Designing a minibinder for a Thermicanus cytoskeletal protein

A β-strand offers a partner backbone hydrogen bonds, but those are much the same on any strand. A selective binder must also suit the greasy, polar and charged side chains around them. That is the problem posed by this largely β-strand site on a polymer-forming cytoskeletal protein from Thermicanus. All structures and binding effects here are computed predictions, not measurements.

Target: MTDAMTVIHEGTQVDGNLRVAGSIRIDGEIKGGISSEGDVFIGKGGKVVGDIFSRNATIEGELLGNLKVEEHALFTGSSSFRGELIYKTCEVEKGAKINSTLKNEGHSEPEPVKEKSHQGKLLAAQEERKEPVSKETA

Starting binder, 67 residues: MSKYTVRYIKDEEEFERAYKNAGVEIEVKRSNARKVVEALLENGEKDILVAIPGTDGTKEYHLVRRQ

In the starting model, binder strand 2 pairs with the target around Asn17 and Arg19, flanked by binder helices 1 and 2. Each variant is made from, and compared with, the best design so far. Changes always refer to the binder.

1. Ala39, in helix 2, only grazes target Thr12. Which way does A39S shift affinity? Prediction: upward; affinity likely rises, and the change is carried forward. Ser39 rests against Thr12 and hydrogen-bonds to it, so a small hydroxyl appears to suit this polar spot. Binder Asn32 also gains a bond to the target's Gln13 backbone, while binder Ile26 loses some packing.

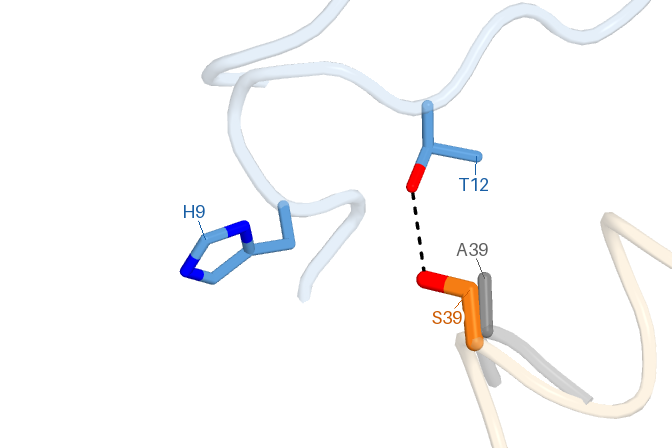
A39S by target His9 and Thr12, with the old binder laid onto the new pose; close-ups show old side chains gray, new ones orange and target residues blue. Here and below, any dashes link polar atoms that lie close in one sampled model; the text goes by what most predictions agree on, which may be fewer bonds.

2. Asn43, in helix 2, lies against target His9; Lys20 and Asn21 (helix 1) and Val64 (strand 4) make no steady contact. Is K20R+N21E+N43H+V64A a downgrade? Prediction: no, an upgrade, and all four changes are carried forward. His43 still meets target His9, and the others stay unengaged. The contacts do not explain the gain, and no single change can take credit.

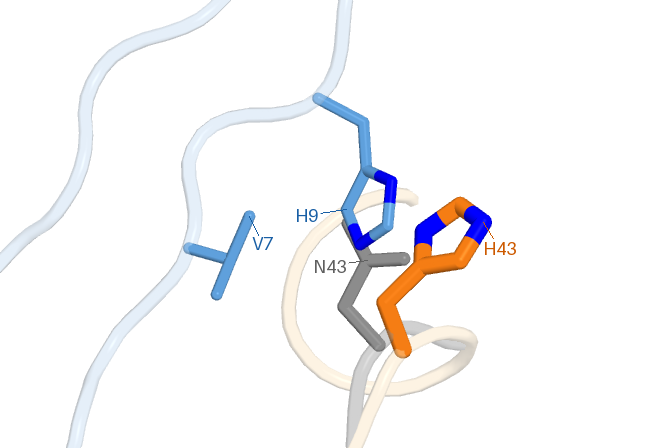
N43H beside target Val7 and His9.

3. Tyr19 (helix 1) rests on target Arg19 and bonds to the Ala21 backbone, while Glu27 (strand 2) pairs with target Asn17. In helix 2, Asn32 bonds to the target's Gln13 and Asp15 backbone, and Leu40 skims target residues 6–8. Is Y19F+E27D+N32S+L40F worth keeping? Prediction: no, binding declines sharply. Phe19 and Phe40 find packing and Asp27 stays paired, but Ser32 loses contact and Phe19 has no hydroxyl. The missing hydrogen bonds may outweigh the added packing.

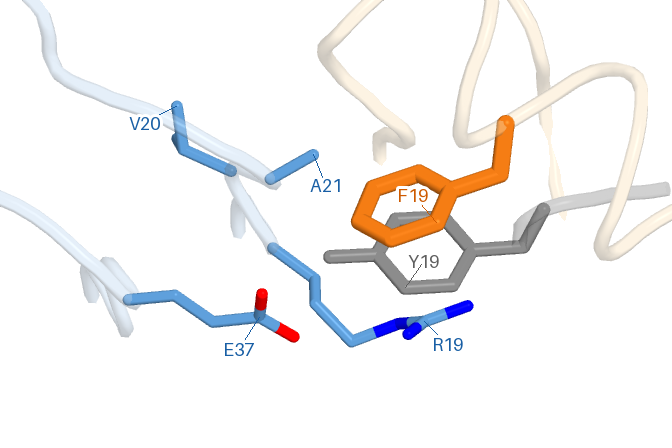
Y19F with target Arg19, Val20, Ala21 and Glu37.

4. Loop residue Gly23 bonds backbone to backbone with target Ala21, Val28 (strand 2) brushes target residues 14–16, and Tyr19 and Glu27 sit as before. Which way does Y19R+G23S+E27D+V28L move affinity? Prediction: steeply downward. The backbone pairing survives, but the binder's new arginine lies near target Arg19, and binder Glu16 loses its salt bridge to that residue. Charge repulsion is a plausible contributor.

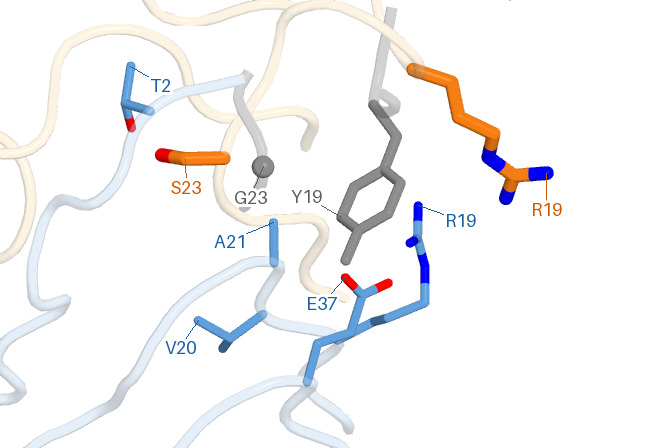
G23S+Y19R with target Thr2, Arg19, Val20, Ala21 and Glu37.

5. Ser31, in helix 2, has no lasting target contact. Should S31E be considered a downgrade? Prediction: no, essentially a lateral move, and it is not kept. Glu31 also touches nothing, which probably explains why its charge matters little.

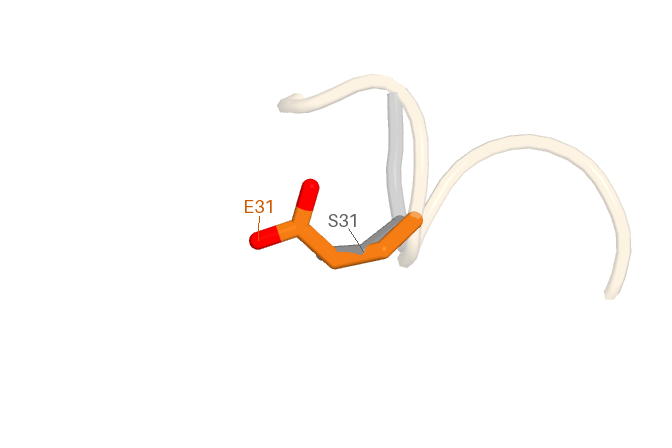
S31E, with no target residue near enough to draw.

6. Loop residue Glu45 touches and hydrogen-bonds to target Thr6, Asn32 holds the target's Gln13 and Asp15 backbone, and Ser31 and Thr58 (strand 4) are unengaged. Would S31E+N32Q+E45A+T58S be worth adopting? Prediction: no, binding declines. Gln32 preserves the backbone bonds, but Ala45 lets go of Thr6. Since S31E alone is neutral, that lost contact is a reasonable suspect, though it is not isolated.

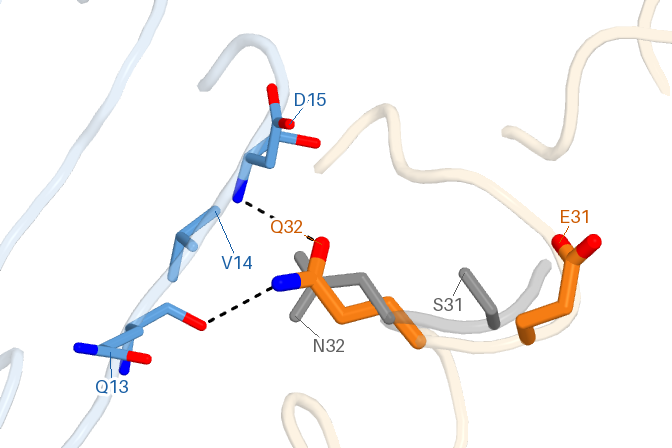
N32Q+S31E near target Gln13, Val14 and Asp15.

7. Ile26 (strand 2) lies against target Leu18, while binder Tyr19, Glu27 and Ser39 bond to target Ala21, Asn17 and Thr12, respectively. In which direction does Y19L+I26V+E27M+S39H push affinity? Prediction: far downward. No reliable pose emerges, so new contacts cannot be read. Removing two hydrogen-bonding hydroxyls while trimming a hydrophobic side chain may be too much at once.

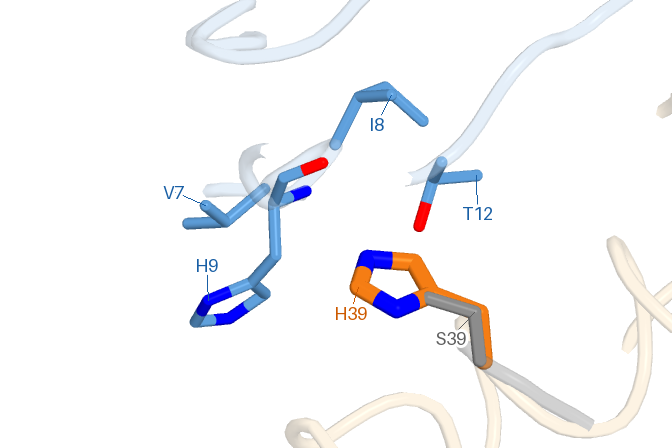
S39H with target Val7, Ile8, His9 and Thr12, the variant laid onto the earlier design's pose.

8. Glu45 reaches from its loop to bond with target Thr6. Is E45D a step down? Prediction: yes, a downgrade. Asp45 still touches and bonds to Thr6, so the contacts alone do not explain it. With one methylene fewer, the side chain may reach its partner less comfortably.

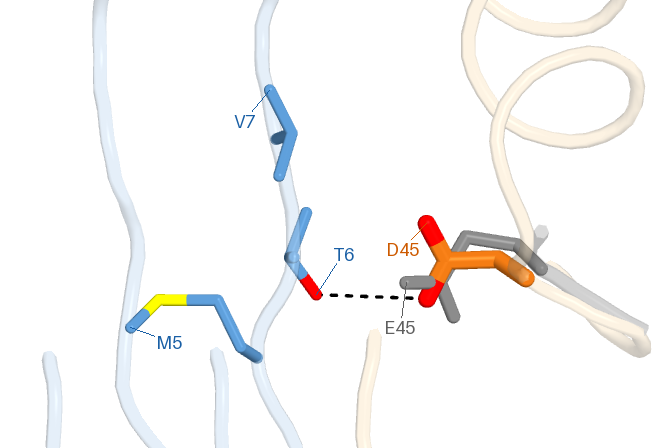
E45D beside target Met5, Thr6 and Val7.

9. Glu16 (helix 1) and Glu25 (strand 2) both form salt bridges with target Arg19, and the backbones of Gly23, Glu25 and Glu27 pair with the target. Does E16Q+G23W+E25K+E27Q earn a place? Prediction: no, binding falls greatly, and the model cannot place the binder with confidence. Both acidic partners of Arg19 are gone, one replaced by a positive charge, and tryptophan may crowd the loop.

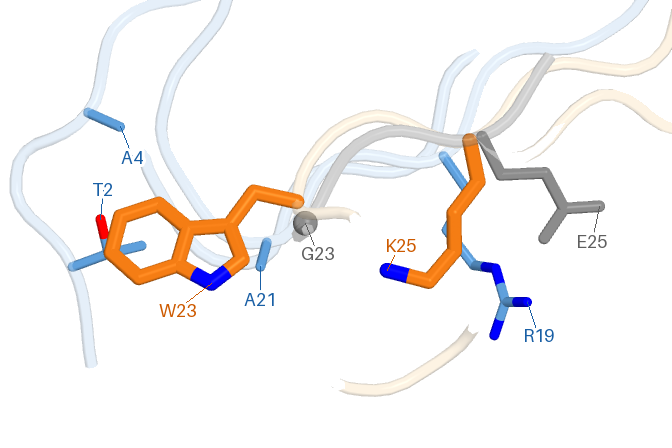
E25K+G23W with target Thr2, Ala4, Arg19 and Ala21, the variant laid onto the earlier design's pose.

10. Along helix 2, Val36, Ser39 and His43 meet target Val14, Thr12 and His9, respectively; Gly23 pairs with target Ala21. Where does G23N+V36Y+S39L+H43S take affinity? Prediction: a long way down. Asn23 stays paired and Tyr36 adds a bond to the target's Asp15 backbone, but Leu39 and Ser43 make only glancing contact. The pose shifts and binder Glu16 loses its salt bridge, suggesting that the reshaped helix seats poorly.

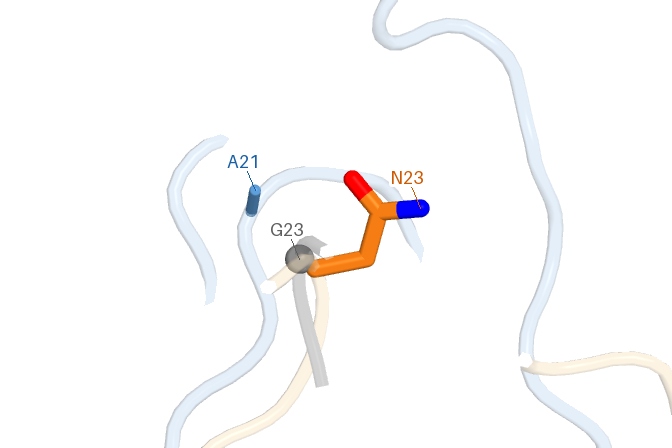
G23N beside target Ala21.

11. Glu45 bonds to target Thr6, whereas Lys10 (loop), Ala51 (strand 3) and Arg65 (strand 4) have no steady target partner. Is K10P+E45D+A51I+R65E a downgrade? Prediction: yes, a large one. This time Asp45 loses Thr6, and the others remain unengaged. E45D alone costs less, so the remaining changes probably add harm, perhaps through the binder's own fold.

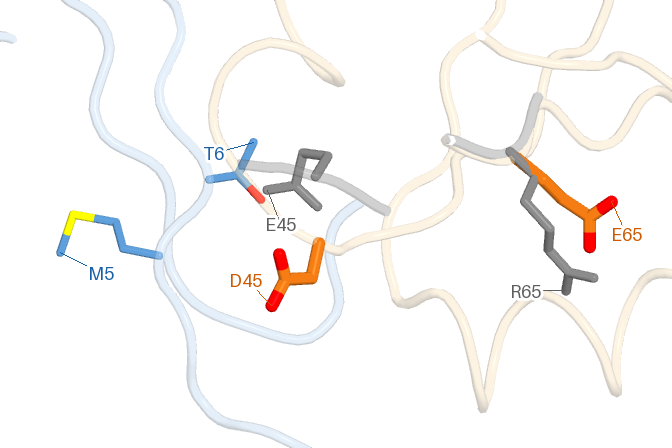
E45D+R65E, shown with target Met5 and Thr6.

12. On strand 2, Val24 nestles against target Val20, and Glu25 and Glu27 pair with target Arg19 and Asn17; loop residue Lys29 brushes target Asp15. Would V24A+E25K+E27A+K29G be worth keeping? Prediction: no, binding declines severely, with no trustworthy pose. Less hydrophobic bulk and a reversed charge beside Arg19 could both undermine the pairing.

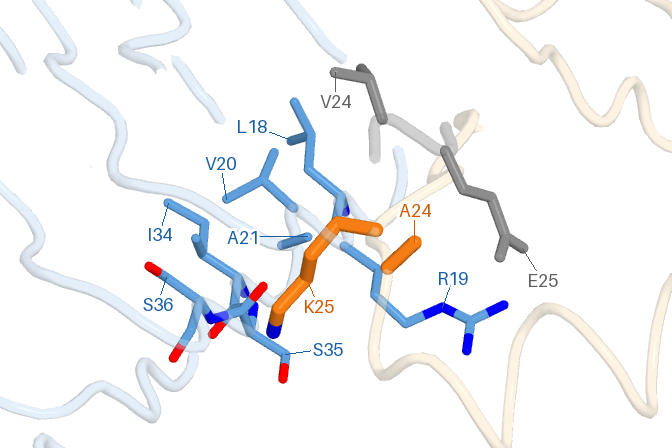
E25K+V24A with target residues 18–21 and 34–36, the variant laid onto the earlier design's pose.

13. Tyr19 and Gly23 bond to target Ala21 at one end of the site; His43 and Glu45 meet target His9 and Thr6 at the other. Which way does Y19Q+G23Y+H43Q+E45L shift affinity? Prediction: sharply downward. The binder's placement becomes uncertain, possibly because both sets of contacts are disturbed together.

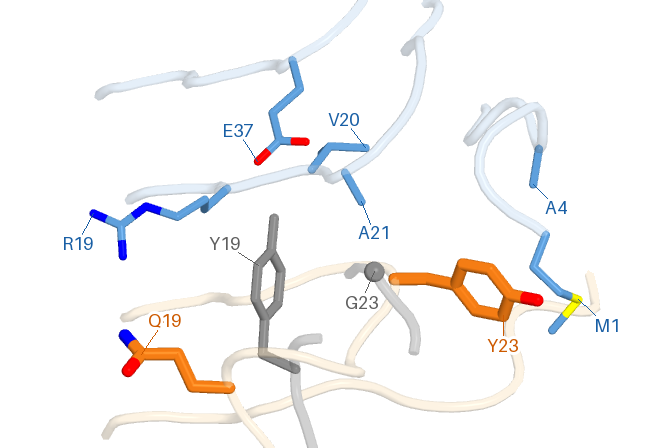
G23Y+Y19Q with target Met1, Ala4, Arg19, Val20, Ala21 and Glu37.

14. Tyr19 and Glu25 engage target Arg19, Ile26 touches target Leu18, and Val28 skims target residues 14–16. Does Y19F+E25L+I26A+V28I count as a downgrade? Prediction: yes, binding weakens. Leu25 keeps the backbone bond without the salt bridge, Ala26 hardly reaches Leu18, and Phe19 packs without hydrogen bonding. New contacts, including Ile28 against target Gly16 and a salt bridge from binder Arg20 to target Glu37, apparently do not compensate.

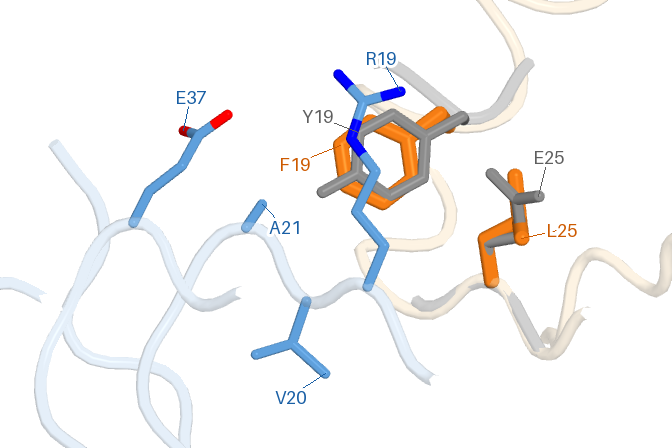
Y19F+E25L with target Arg19, Val20, Ala21 and Glu37.

15. Tyr19 and Gly23 bond to target Ala21, Glu27 to target Asn17, and Asn32 to the target's Gln13 and Asp15 backbone. Is Y19W+G23A+E27D+N32D worth adopting? Prediction: no, binding drops steeply. Trp19 engages target Arg19 and the backbone pairing persists, but the pose shifts and binder Glu16 loses its salt bridge. Asp32 cannot donate hydrogen bonds as the amide does, and probably repels nearby target Asp15.

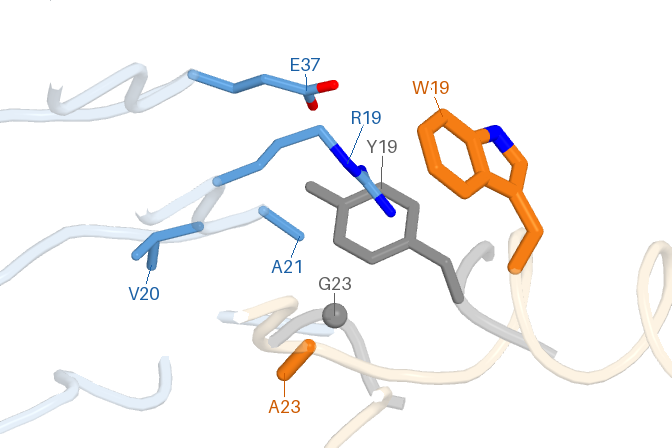
Y19W+G23A with target Arg19, Val20, Ala21 and Glu37.

16. Glu25, Ile26, Lys29 and Ser39 face target Arg19, Leu18, Asp15 and Thr12, respectively. How does affinity respond to E25Y+I26L+K29R+S39K? Prediction: it falls greatly. Each replacement still reaches the same neighbor, but both salt bridges to Arg19 and the side-chain bond to Thr12 disappear, and binder Asn32 loses part of its hold. Touching the target seems a poor substitute for matching its polar groups.

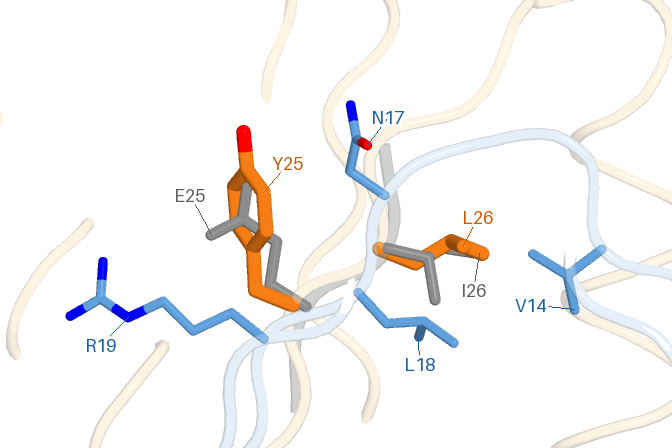
E25Y+I26L with target Val14, Asn17, Leu18 and Arg19.

17. Glu16 forms a salt bridge with target Arg19, Ile26 touches target Leu18, Asn32 bonds to target backbone, and Leu40 skims target residues 6–8. Is E16Y+I26L+N32I+L40M a step down? Prediction: yes, a major one. Leu26, Ile32 and Met40 lie against target Leu18, Asp15 and Ile8, but Tyr16 loses contact and Ile32 has no amide to bond with. Again, lost polar interactions are a likely cause.

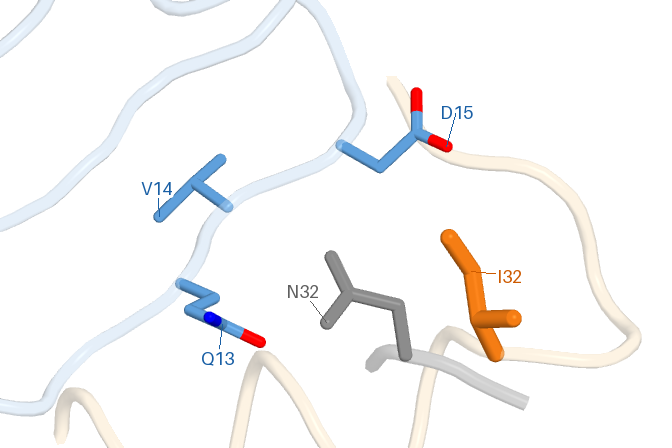
N32I beside target Gln13, Val14 and Asp15.

18. Loop residue Asp11 makes no steady target contact. Would D11S be worth keeping? Prediction: not especially; binding barely changes, and it is not kept. Ser11 is equally unengaged, consistent with a position outside the interface.

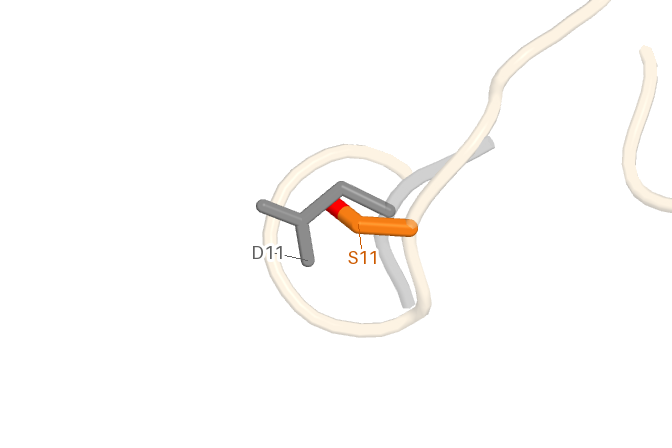
D11S, with no target residue within drawing range.

19. Tyr19 and Glu25 engage target Arg19, Glu27 pairs with target Asn17, and Asn32 bonds to target Gln13 and Asp15. In which direction does Y19H+E25K+E27R+N32R shift affinity? Prediction: far downward. The binder takes a different pose: Lys25 pairs with target Asp15, Arg27 with target Gln13, Arg32 meets target His9, and His19 loses contact. The added positive charge may drive the strand away from Arg19 and toward Asp15.

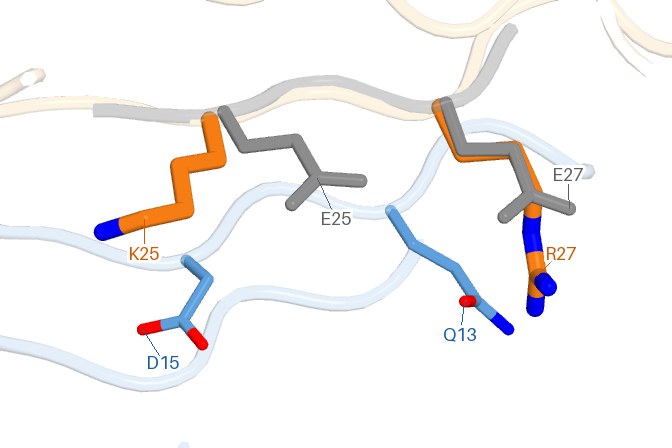
E25K+E27R with target Gln13 and Asp15, the old binder laid onto the new pose.

The best design overall is variant 2, carrying K20R+N21E+A39S+N43H+V64A. It is predicted to bind better than the start, with a confidently modeled interface.

Final binder: MSKYTVRYIKDEEEFERAYREAGVEIEVKRSNARKVVESLLEHGEKDILVAIPGTDGTKEYHLARRQ

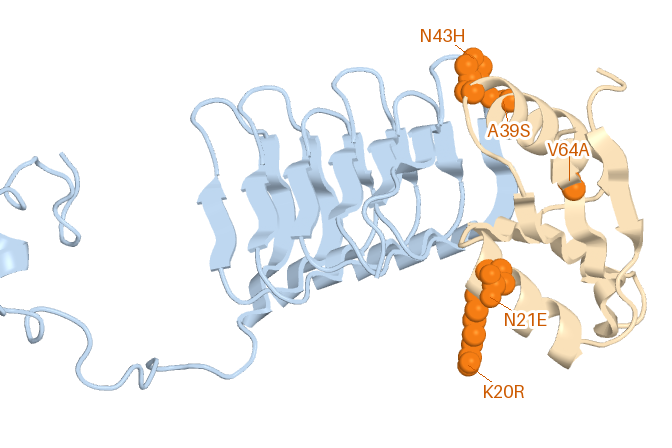
The final complex, with the target pale blue, the binder pale orange and side chains that differ from the start as orange spheres.

The predictions favor a binder whose residues 23, 25 and 27 pair with the backbone of target Ala21, Arg19 and Asn17. Around target Arg19, they favor the binder's acidic Glu16 and Glu25 and the ring of Tyr19, whose hydroxyl reaches Ala21. Hydrophobic binder residues Val24, Ile26 and Val36 cover target Val20, Leu18 and Val14.

The rest of the modeled interface calls for polar side chains: an amide at binder position 32 for the target's Gln13 and Asp15 backbone, serine at 39 for target Thr12, histidine or asparagine at 43 against target His9, and glutamate rather than aspartate at 45 for target Thr6. Only the preferences at 39 and 45 rest on single changes; the others are inferred from contacts and combined changes.

The predictions argue against positive charge facing target Arg19, an acid at binder position 32, bulky residues at 23 or 39, and trading hydrogen bonds or salt bridges for packing alone.